The target is a SinR-like protein from Hyphomicrobium, possibly a single domain of it. The binding site lies near its C-terminus, where a strand runs between a loop and a helix. The binder is a 73-residue minibinder.

Target sequence: MAHYAISFEVRDLRHSPHIRTKLEGMGAVRLLEALWVLTSPKSAPQIRDELQKMIDLDDSLAVIELKAGSYWSCLRAKHAGVMWLKRSIAY

Starting binder: MNEPMTFDEAVDFVMEIAEERGAEEILWDSDNRPGATEAVEIAYPALSPTKTLKIVLEGKNGLYTATEIVELN

A model of the two together, with the target as the first chain:
């Protein structure tokens, strides 16, 4: 199992619900409006490939693995995402 | 209220207030140092307008105390 931060930028807002629904189905939780956190056995490229099916060719997506022991800090971040960080990325 | 809490107990305290007020959003100022001071904003509907309650949880020796509970706006 690995931990990821995932962010996206979509130009056509009609497509934003599709990627959000996909992220929820993968077990991701929202930390900020367009920043999600996920625990998964899949690799970063595998997660990217699944998510790119939900966005357009000119949209943007990043999947970044988070390591245990990494330092993080949040300001006015969403409850579920902060609880995930506390559980998953302990100092 | 003056009794130190574990972080899980502090979350339970916050969530009980949030449920009582019918919270629409819960936002945290937080980091992953043990015992760091945490802050949480609970946005909830009121008669008019929507209000926000801010709770500061001061950390000492891995335990947390609610040191501020302030209604914003």
């Amino acid at each position: 199992m690995a931990h990821y931060a995932i962010s996206f930028e979509v130009r056509d807002l009609r497509h934003s619900p599709h990627i959000r629904t996909k992220l929820e189905g993968m077990g991701a939780v929202r930390l900020l409006e367009a920043l999600w956190v996920l625990t998964s056995p899949k690799s970063a490229p595998q997660i990217r490939d699944e998510l790119q099916k939900m966005i357009d060719l000119d949209d943007s997506l990043a999947v970044i693995e988070l390591k245990a022991g990494s330092y993080w800090s949040c300001l006015r971040a969403k409850h579920a995402g902060v609880m995930w960080l506390k559980r998953s990325i302990a100092y | 209220m003056n009794e130190p809490m574990t972080f899980d107990e502090a979350v339970d305290f916050v969530m009980e207030i949030a449920e009582e007020r019918g919270a629409e959003e819960i936002l945290w100022d937080s980091d992953n140092r043990p015992g760091a001071t945490e802050a949480v904003e609970i946005a909830y509907p009121a008669l008019s307008p929507t209000k926000t309650l801010k709770i500061v949880l001061e950390g000492k020796n891995g335990l947390y105390t609610a040191t501020e509970i302030v209604e914003l706006n």

Below, residues numbered 70 or higher are the target's, and lower numbers are the binder's. All structures are models, and every verdict on binding is computed from them rather than measured.

## Variant 1

The starting design receives p.Arg33Lys, p.Lys51Arg and p.Val56Ile. Loop residue Arg33 rests against target Tyr71, while the other two, on the fourth strand, make no lasting contact.

Predicted affinity increases, and this becomes the current lead. Lys33 still meets Tyr71 and the others stay clear of the target, so the contacts do not explain the gain.

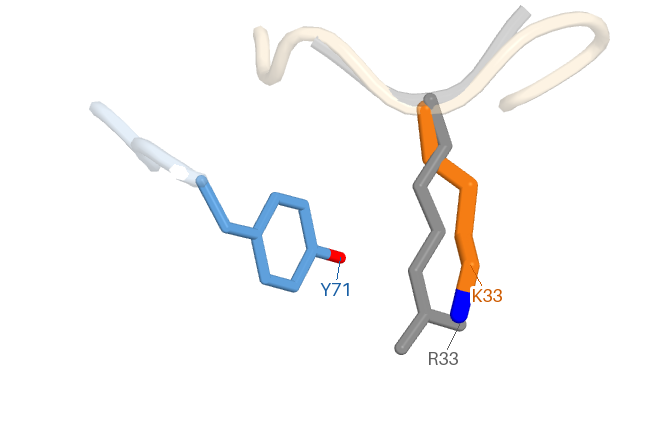
Position 33 (p.Arg33Lys) beside Tyr71, with the old side chain gray, the new one orange and the target blue. Here and below, any dashes link polar atoms that lie close in one sampled model; a bond that most other predictions lack is treated as absent in the text.

## Variant 2

Next come p.Arg21Glu and p.Ile26Val. Helical Arg21 has no steady partner; loop residue Ile26 lies against His79 and shares a backbone hydrogen bond with it.

Computed binding goes up, and both changes are kept. Val26 preserves those interactions, and Leu27 regains a contact with Ala77 lost in variant 1. Neither change can be credited alone.

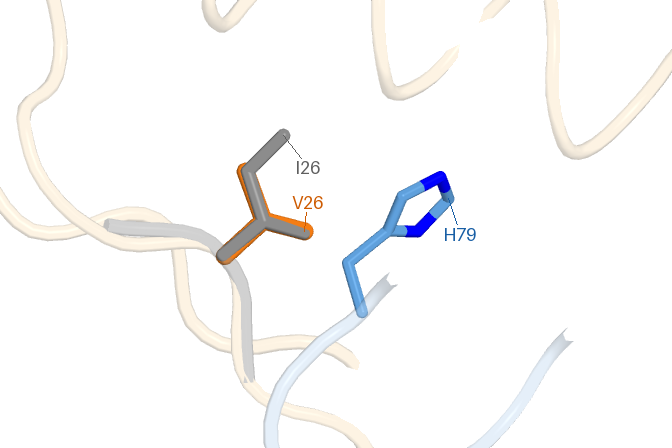
The p.Ile26Val change beside target His79.

## Variant 3

This variant combines p.Asp29Trp, p.Lys33Asp and p.Glu38Asp. On the first strand, Asp29 touches Leu75 and hydrogen-bonds to the Arg76 backbone. Lys33 meets Tyr71, and Glu38, on the second strand, forms a salt bridge with Lys86.

It ranks worse than the current lead and is dropped. Asp38 keeps the bridge and Asp33 adds a hydrogen bond to Tyr71, but Trp29 loses the bond to Arg76, a plausible cost.

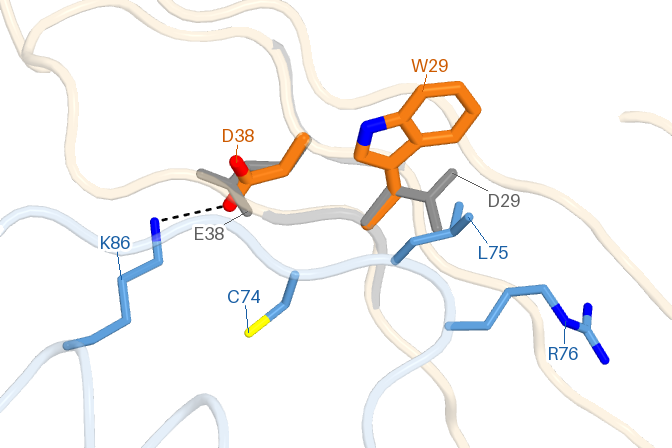
Changes p.Asp29Trp and p.Glu38Asp with target Leu75, Arg76 and Lys86.

## Variant 4

Here p.Phe7Ala accompanies p.Leu27Val. Phe7, on the first helix, covers Met83 and Lys86; Leu27, on the first strand, spans Arg76, Ala77 and Lys78.

Predicted affinity decreases, so neither is kept. Ala7 loses touch with the target and Val27 falls short of Lys78. Both smaller side chains probably bury less surface.

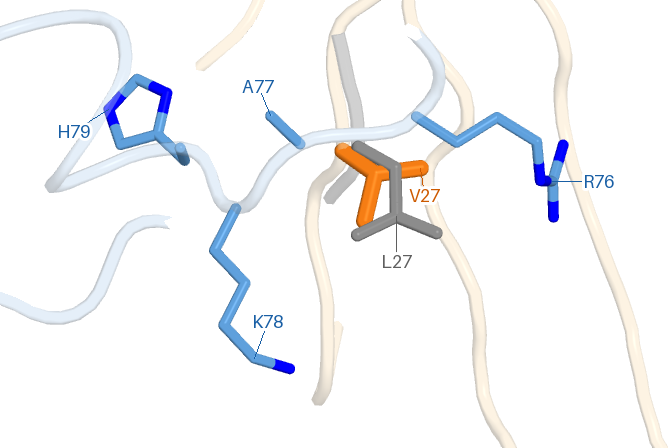
The p.Leu27Val change beside target Arg76 through His79.

## Variant 5

With p.Leu27Thr, the residue spanning Arg76 to Lys78 changes again, alongside p.Pro34Asp in the loop, where proline leans on Tyr91.

The pair is predicted to be damaging and is discarded. Thr27 misses Lys78, Asp34 leaves Tyr91, and Glu41 loses its salt bridge to Arg76. Polar replacements may serve these packing positions poorly.

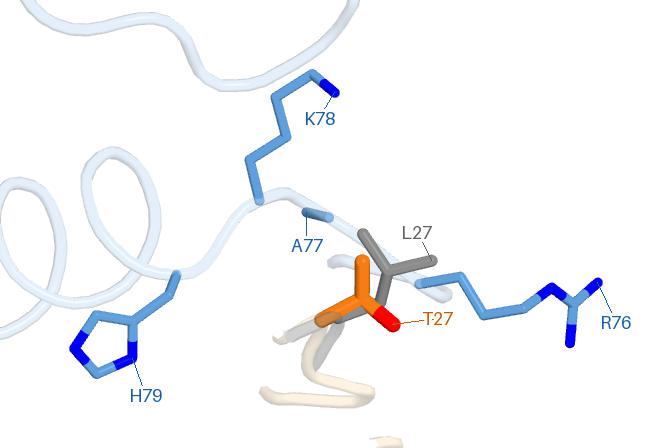
The p.Leu27Thr change beside target Arg76 through His79.

## Variant 6

The changes are p.Phe7Tyr and p.Trp28Ser. Phe7 covers Met83 and Lys86. Trp28 pairs its backbone with Arg76 and Ala77, hydrogen-bonds to His79, and nestles against His79, Val82 and Met83.

Computed binding goes down sharply, and the current lead stands. Tyr7 retains its contacts and Ser28 its hydrogen bonds, but serine packs only against Val82. Losing the large indole ring is the likely cause.

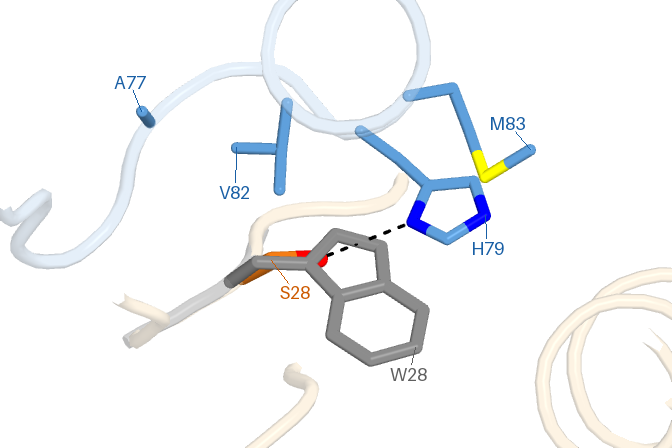
The p.Trp28Ser change among target Ala77, His79, Val82 and Met83.

## Variant 7

Now p.Met1Gly alters a terminus with no steady contact, and p.Leu27Phe replaces the leucine lying across Arg76 to Lys78.

The combination is predicted to be advantageous and becomes the current lead. Phe27 covers the same stretch, where its flat ring may suit the long arginine and lysine side chains. Asp29 gains a salt bridge to Arg76, and Glu41 replaces Glu38 opposite Lys86. The glycine's contribution cannot be separated.

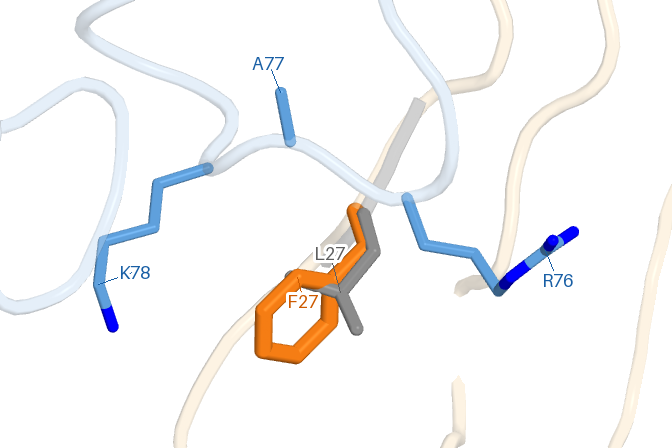
The p.Leu27Phe change over target Arg76, Ala77 and Lys78.

## Variant 8

Two first-strand acids change through p.Asp29Met and p.Asp31Met. Asp29 touches Leu75 and holds Arg76 by both salt bridge and hydrogen bond; Asp31 rests on Ser73.

This ranks worse and is set aside. The methionines still meet Leu75 and Ser73, and the Met31 backbone bonds to Lys86. However, Met29 gives up both links to Arg76, probably the greater effect.

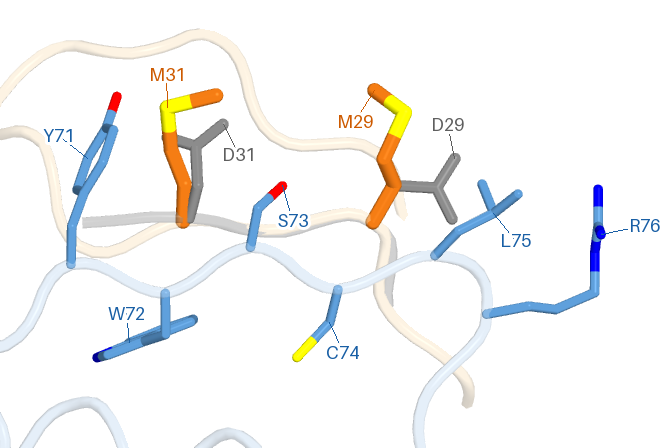
Changes p.Asp29Met and p.Asp31Met along target Tyr71 through Arg76.

## Variant 9

On the same strand come p.Ser30Tyr and p.Asp31Leu. Ser30 touches Trp72, pairs its backbone with Cys74 and hydrogen-bonds to Lys86, while Asp31 contacts Ser73.

The result is computed to be unfavorable and is not kept. Tyr30 trades the Lys86 bond for packing, Leu31 only grazes the target, and Asn32 loses hydrogen bonds to Ser70 and Trp72. The added bulk may displace the neighboring loop.

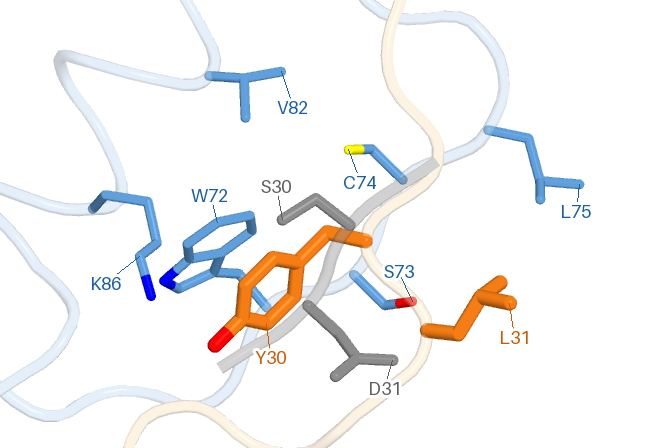
Changes p.Ser30Tyr and p.Asp31Leu near target Trp72, Ser73, Cys74 and Lys86.

## Variant 10

Together, p.Asp29Ser and p.Ser30Asp swap neighbors: the aspartate bridging to Arg76 and the serine bonded to Lys86.

Predicted affinity decreases greatly, leaving the current lead in place. Ser29 keeps the hydrogen bond to Arg76 but cannot form the salt bridge. Asp30 pairs with Lys86, while Glu41 loses that partner and Pro34 leaves Tyr71 and Tyr91. The placement of the charge appears to matter.

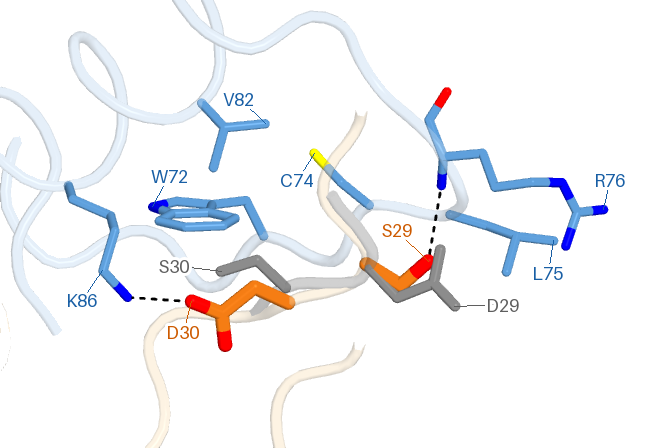
Changes p.Asp29Ser and p.Ser30Asp near target Cys74, Arg76 and Lys86.

## Variant 11

This variant carries p.Trp28Glu, p.Asp29Ile and p.Leu47Lys. Trp28 lies against the target helix, Asp29 bridges to Arg76, and Leu47, on the third strand, also touches Arg76.

It ranks far worse and is dropped. Modeling finds no reliable bound arrangement, so new contacts are unknown. Plausibly, glutamate suits the largely nonpolar helix patch poorly, while losing an acid and adding lysine disfavors Arg76.

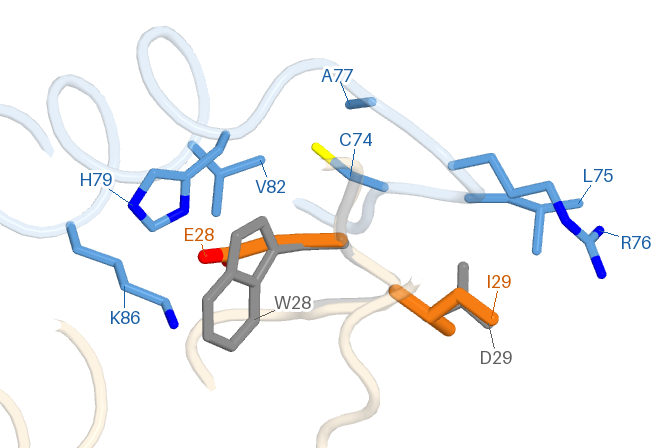
Changes p.Trp28Glu and p.Asp29Ile with target Arg76, His79 and Val82.

## Variant 12

Two loop positions receive p.Val26Gln and p.Asn32Leu. Val26 meets His79 through packing and a backbone bond. Asn32 hydrogen-bonds to the backbones of Ser70, Trp72 and Ile89 and touches Tyr71 and Trp72.

Computed binding goes down steeply, and neither change is retained. Gln26 has only a hydrogen bond to His79, and Leu32 merely touches Trp72. Leucine lacks asparagine's amide, which likely explains the lost network at position 32.

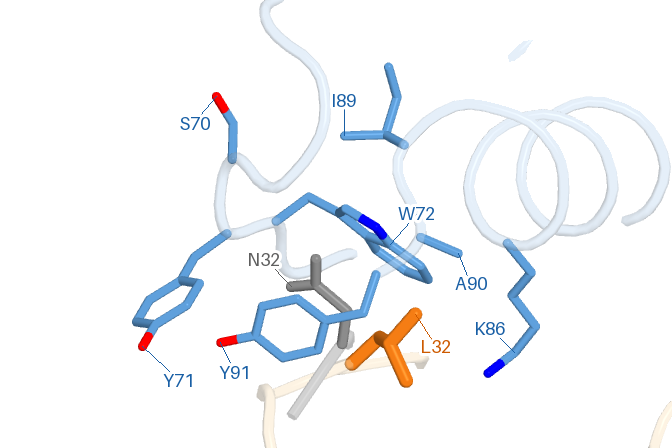
The p.Asn32Leu change among target Ser70, Tyr71, Trp72 and Ile89.

## Variant 13

Here the changes are p.Met15Asn, p.Asn32Tyr and p.Tyr44Asp. Helical Met15 touches His79, Asn32 bonds to target loop backbones, and second-strand Tyr44 both contacts and hydrogen-bonds to Arg76.

The set is predicted to be severely damaging and is discarded. Its placement on the target is too uncertain to read contacts. Tyrosine may be too large at position 32, but any of the three could contribute.

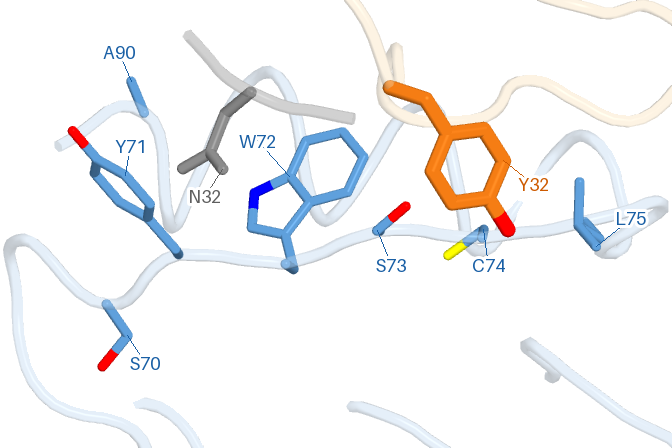
The p.Asn32Tyr change near target Ser70, Tyr71 and Trp72, with the variant overlaid on the earlier design's pose.

## Variant 14

Next are p.Glu25Met and p.Asp29Gln. Loop residue Glu25 forms a salt bridge with Lys78, as Asp29 does with Arg76.

Predicted affinity decreases markedly, so the current lead stays. Met25 has no stable partner, and Gln29 keeps only Leu75. Removing both acids probably leaves this basic stretch poorly compensated.

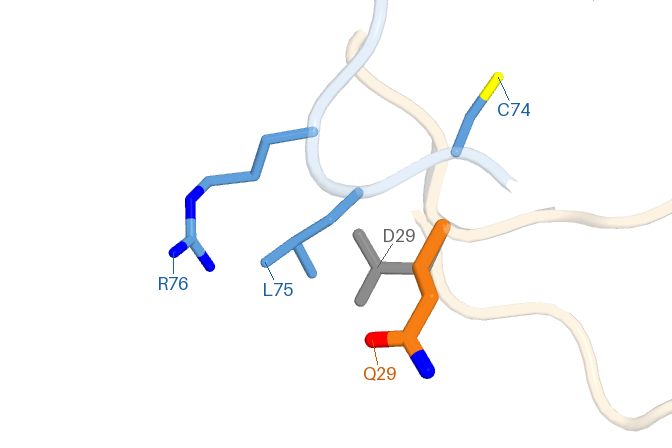
The p.Asp29Gln change beside target Cys74, Leu75 and Arg76.

## Variant 15

This variant joins p.Phe27Met with p.Gly35Asp. Phe27 covers Arg76 to Lys78, whereas Gly35, in a loop, has no regular target contact.

The pair is computed to be unfavorable and is not adopted. Met27 misses Lys78, Asp29 loses its salt bridge, and Asp35 finds no partner. A flexible chain may cover this surface less well than a ring, though replacing glycine could also strain the loop.

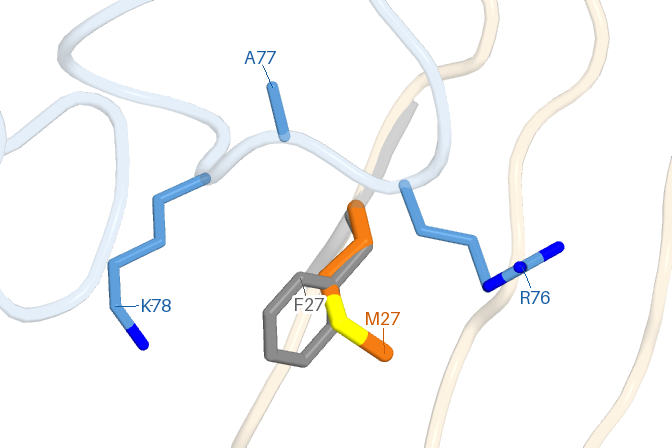
The p.Phe27Met change over target Arg76, Ala77 and Lys78.

## Variant 16

The changes are p.Phe27Val, p.Glu41Arg and p.Leu47Gln. Phe27 spans Arg76 to Lys78, second-strand Glu41 bridges to Lys86, and Leu47 touches Arg76.

Computed binding goes down, and the changes are dropped. Val27 misses Lys78, Gln47 loses contact, and Arg41 brings positive charge against Arg76. Reduced packing and repulsion may both contribute.

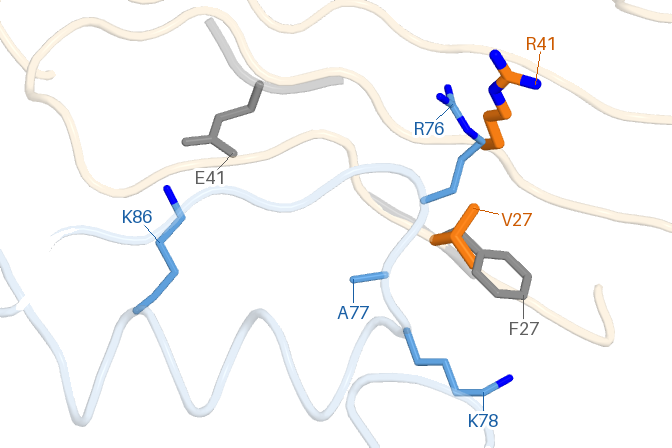
Changes p.Phe27Val and p.Glu41Arg with target Arg76, Lys78 and Lys86.

## The final design

Variant 7 is the best overall, with a confidently modeled interface and far higher predicted affinity than the start. It carries p.Met1Gly, p.Arg21Glu, p.Ile26Val, p.Leu27Phe, p.Arg33Lys, p.Lys51Arg and p.Val56Ile.

Final binder: GNEPMTFDEAVDFVMEIAEEEGAEEVFWDSDNKPGATEAVEIAYPALSPTRTLKIILEGKNGLYTATEIVELN

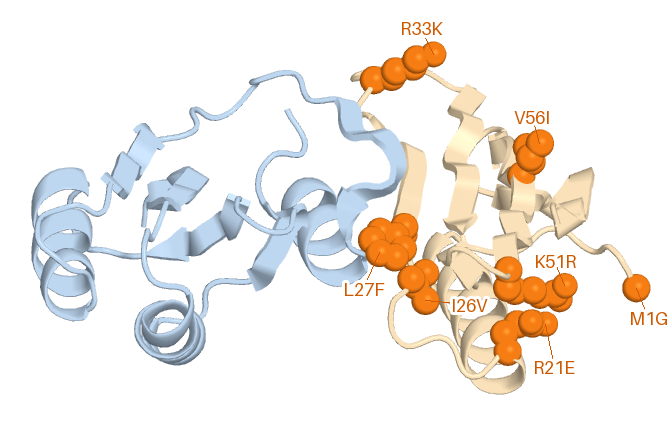
The final complex, with the target pale blue, the binder pale orange and side chains that differ from the start as orange spheres.

## What the target wants

Every variant combines changes, so preferences at single positions are inferences. The predictions favor a binder strand whose backbone pairs with target Cys74 to Ala77. Along it, they favor phenylalanine at 27 reaching Lys78, tryptophan at 28 against His79, Val82 and Met83, and a small serine at 30. Asn32 ties into the target's loop backbones. Nonpolar packing from Phe7, Val11, Met15, Val26, Pro34 and Leu47, along with Tyr44, surrounds this core.

The target's basic residues are best met by acids in these models: Glu25 for Lys78, Asp29 for Arg76 and Glu41 for Lys86. The predictions argue against shrinking the aromatics at 7, 27 and 28, adding bulk at 30 to 32, removing the charge at 25 or 29, and placing positive charge near Arg76.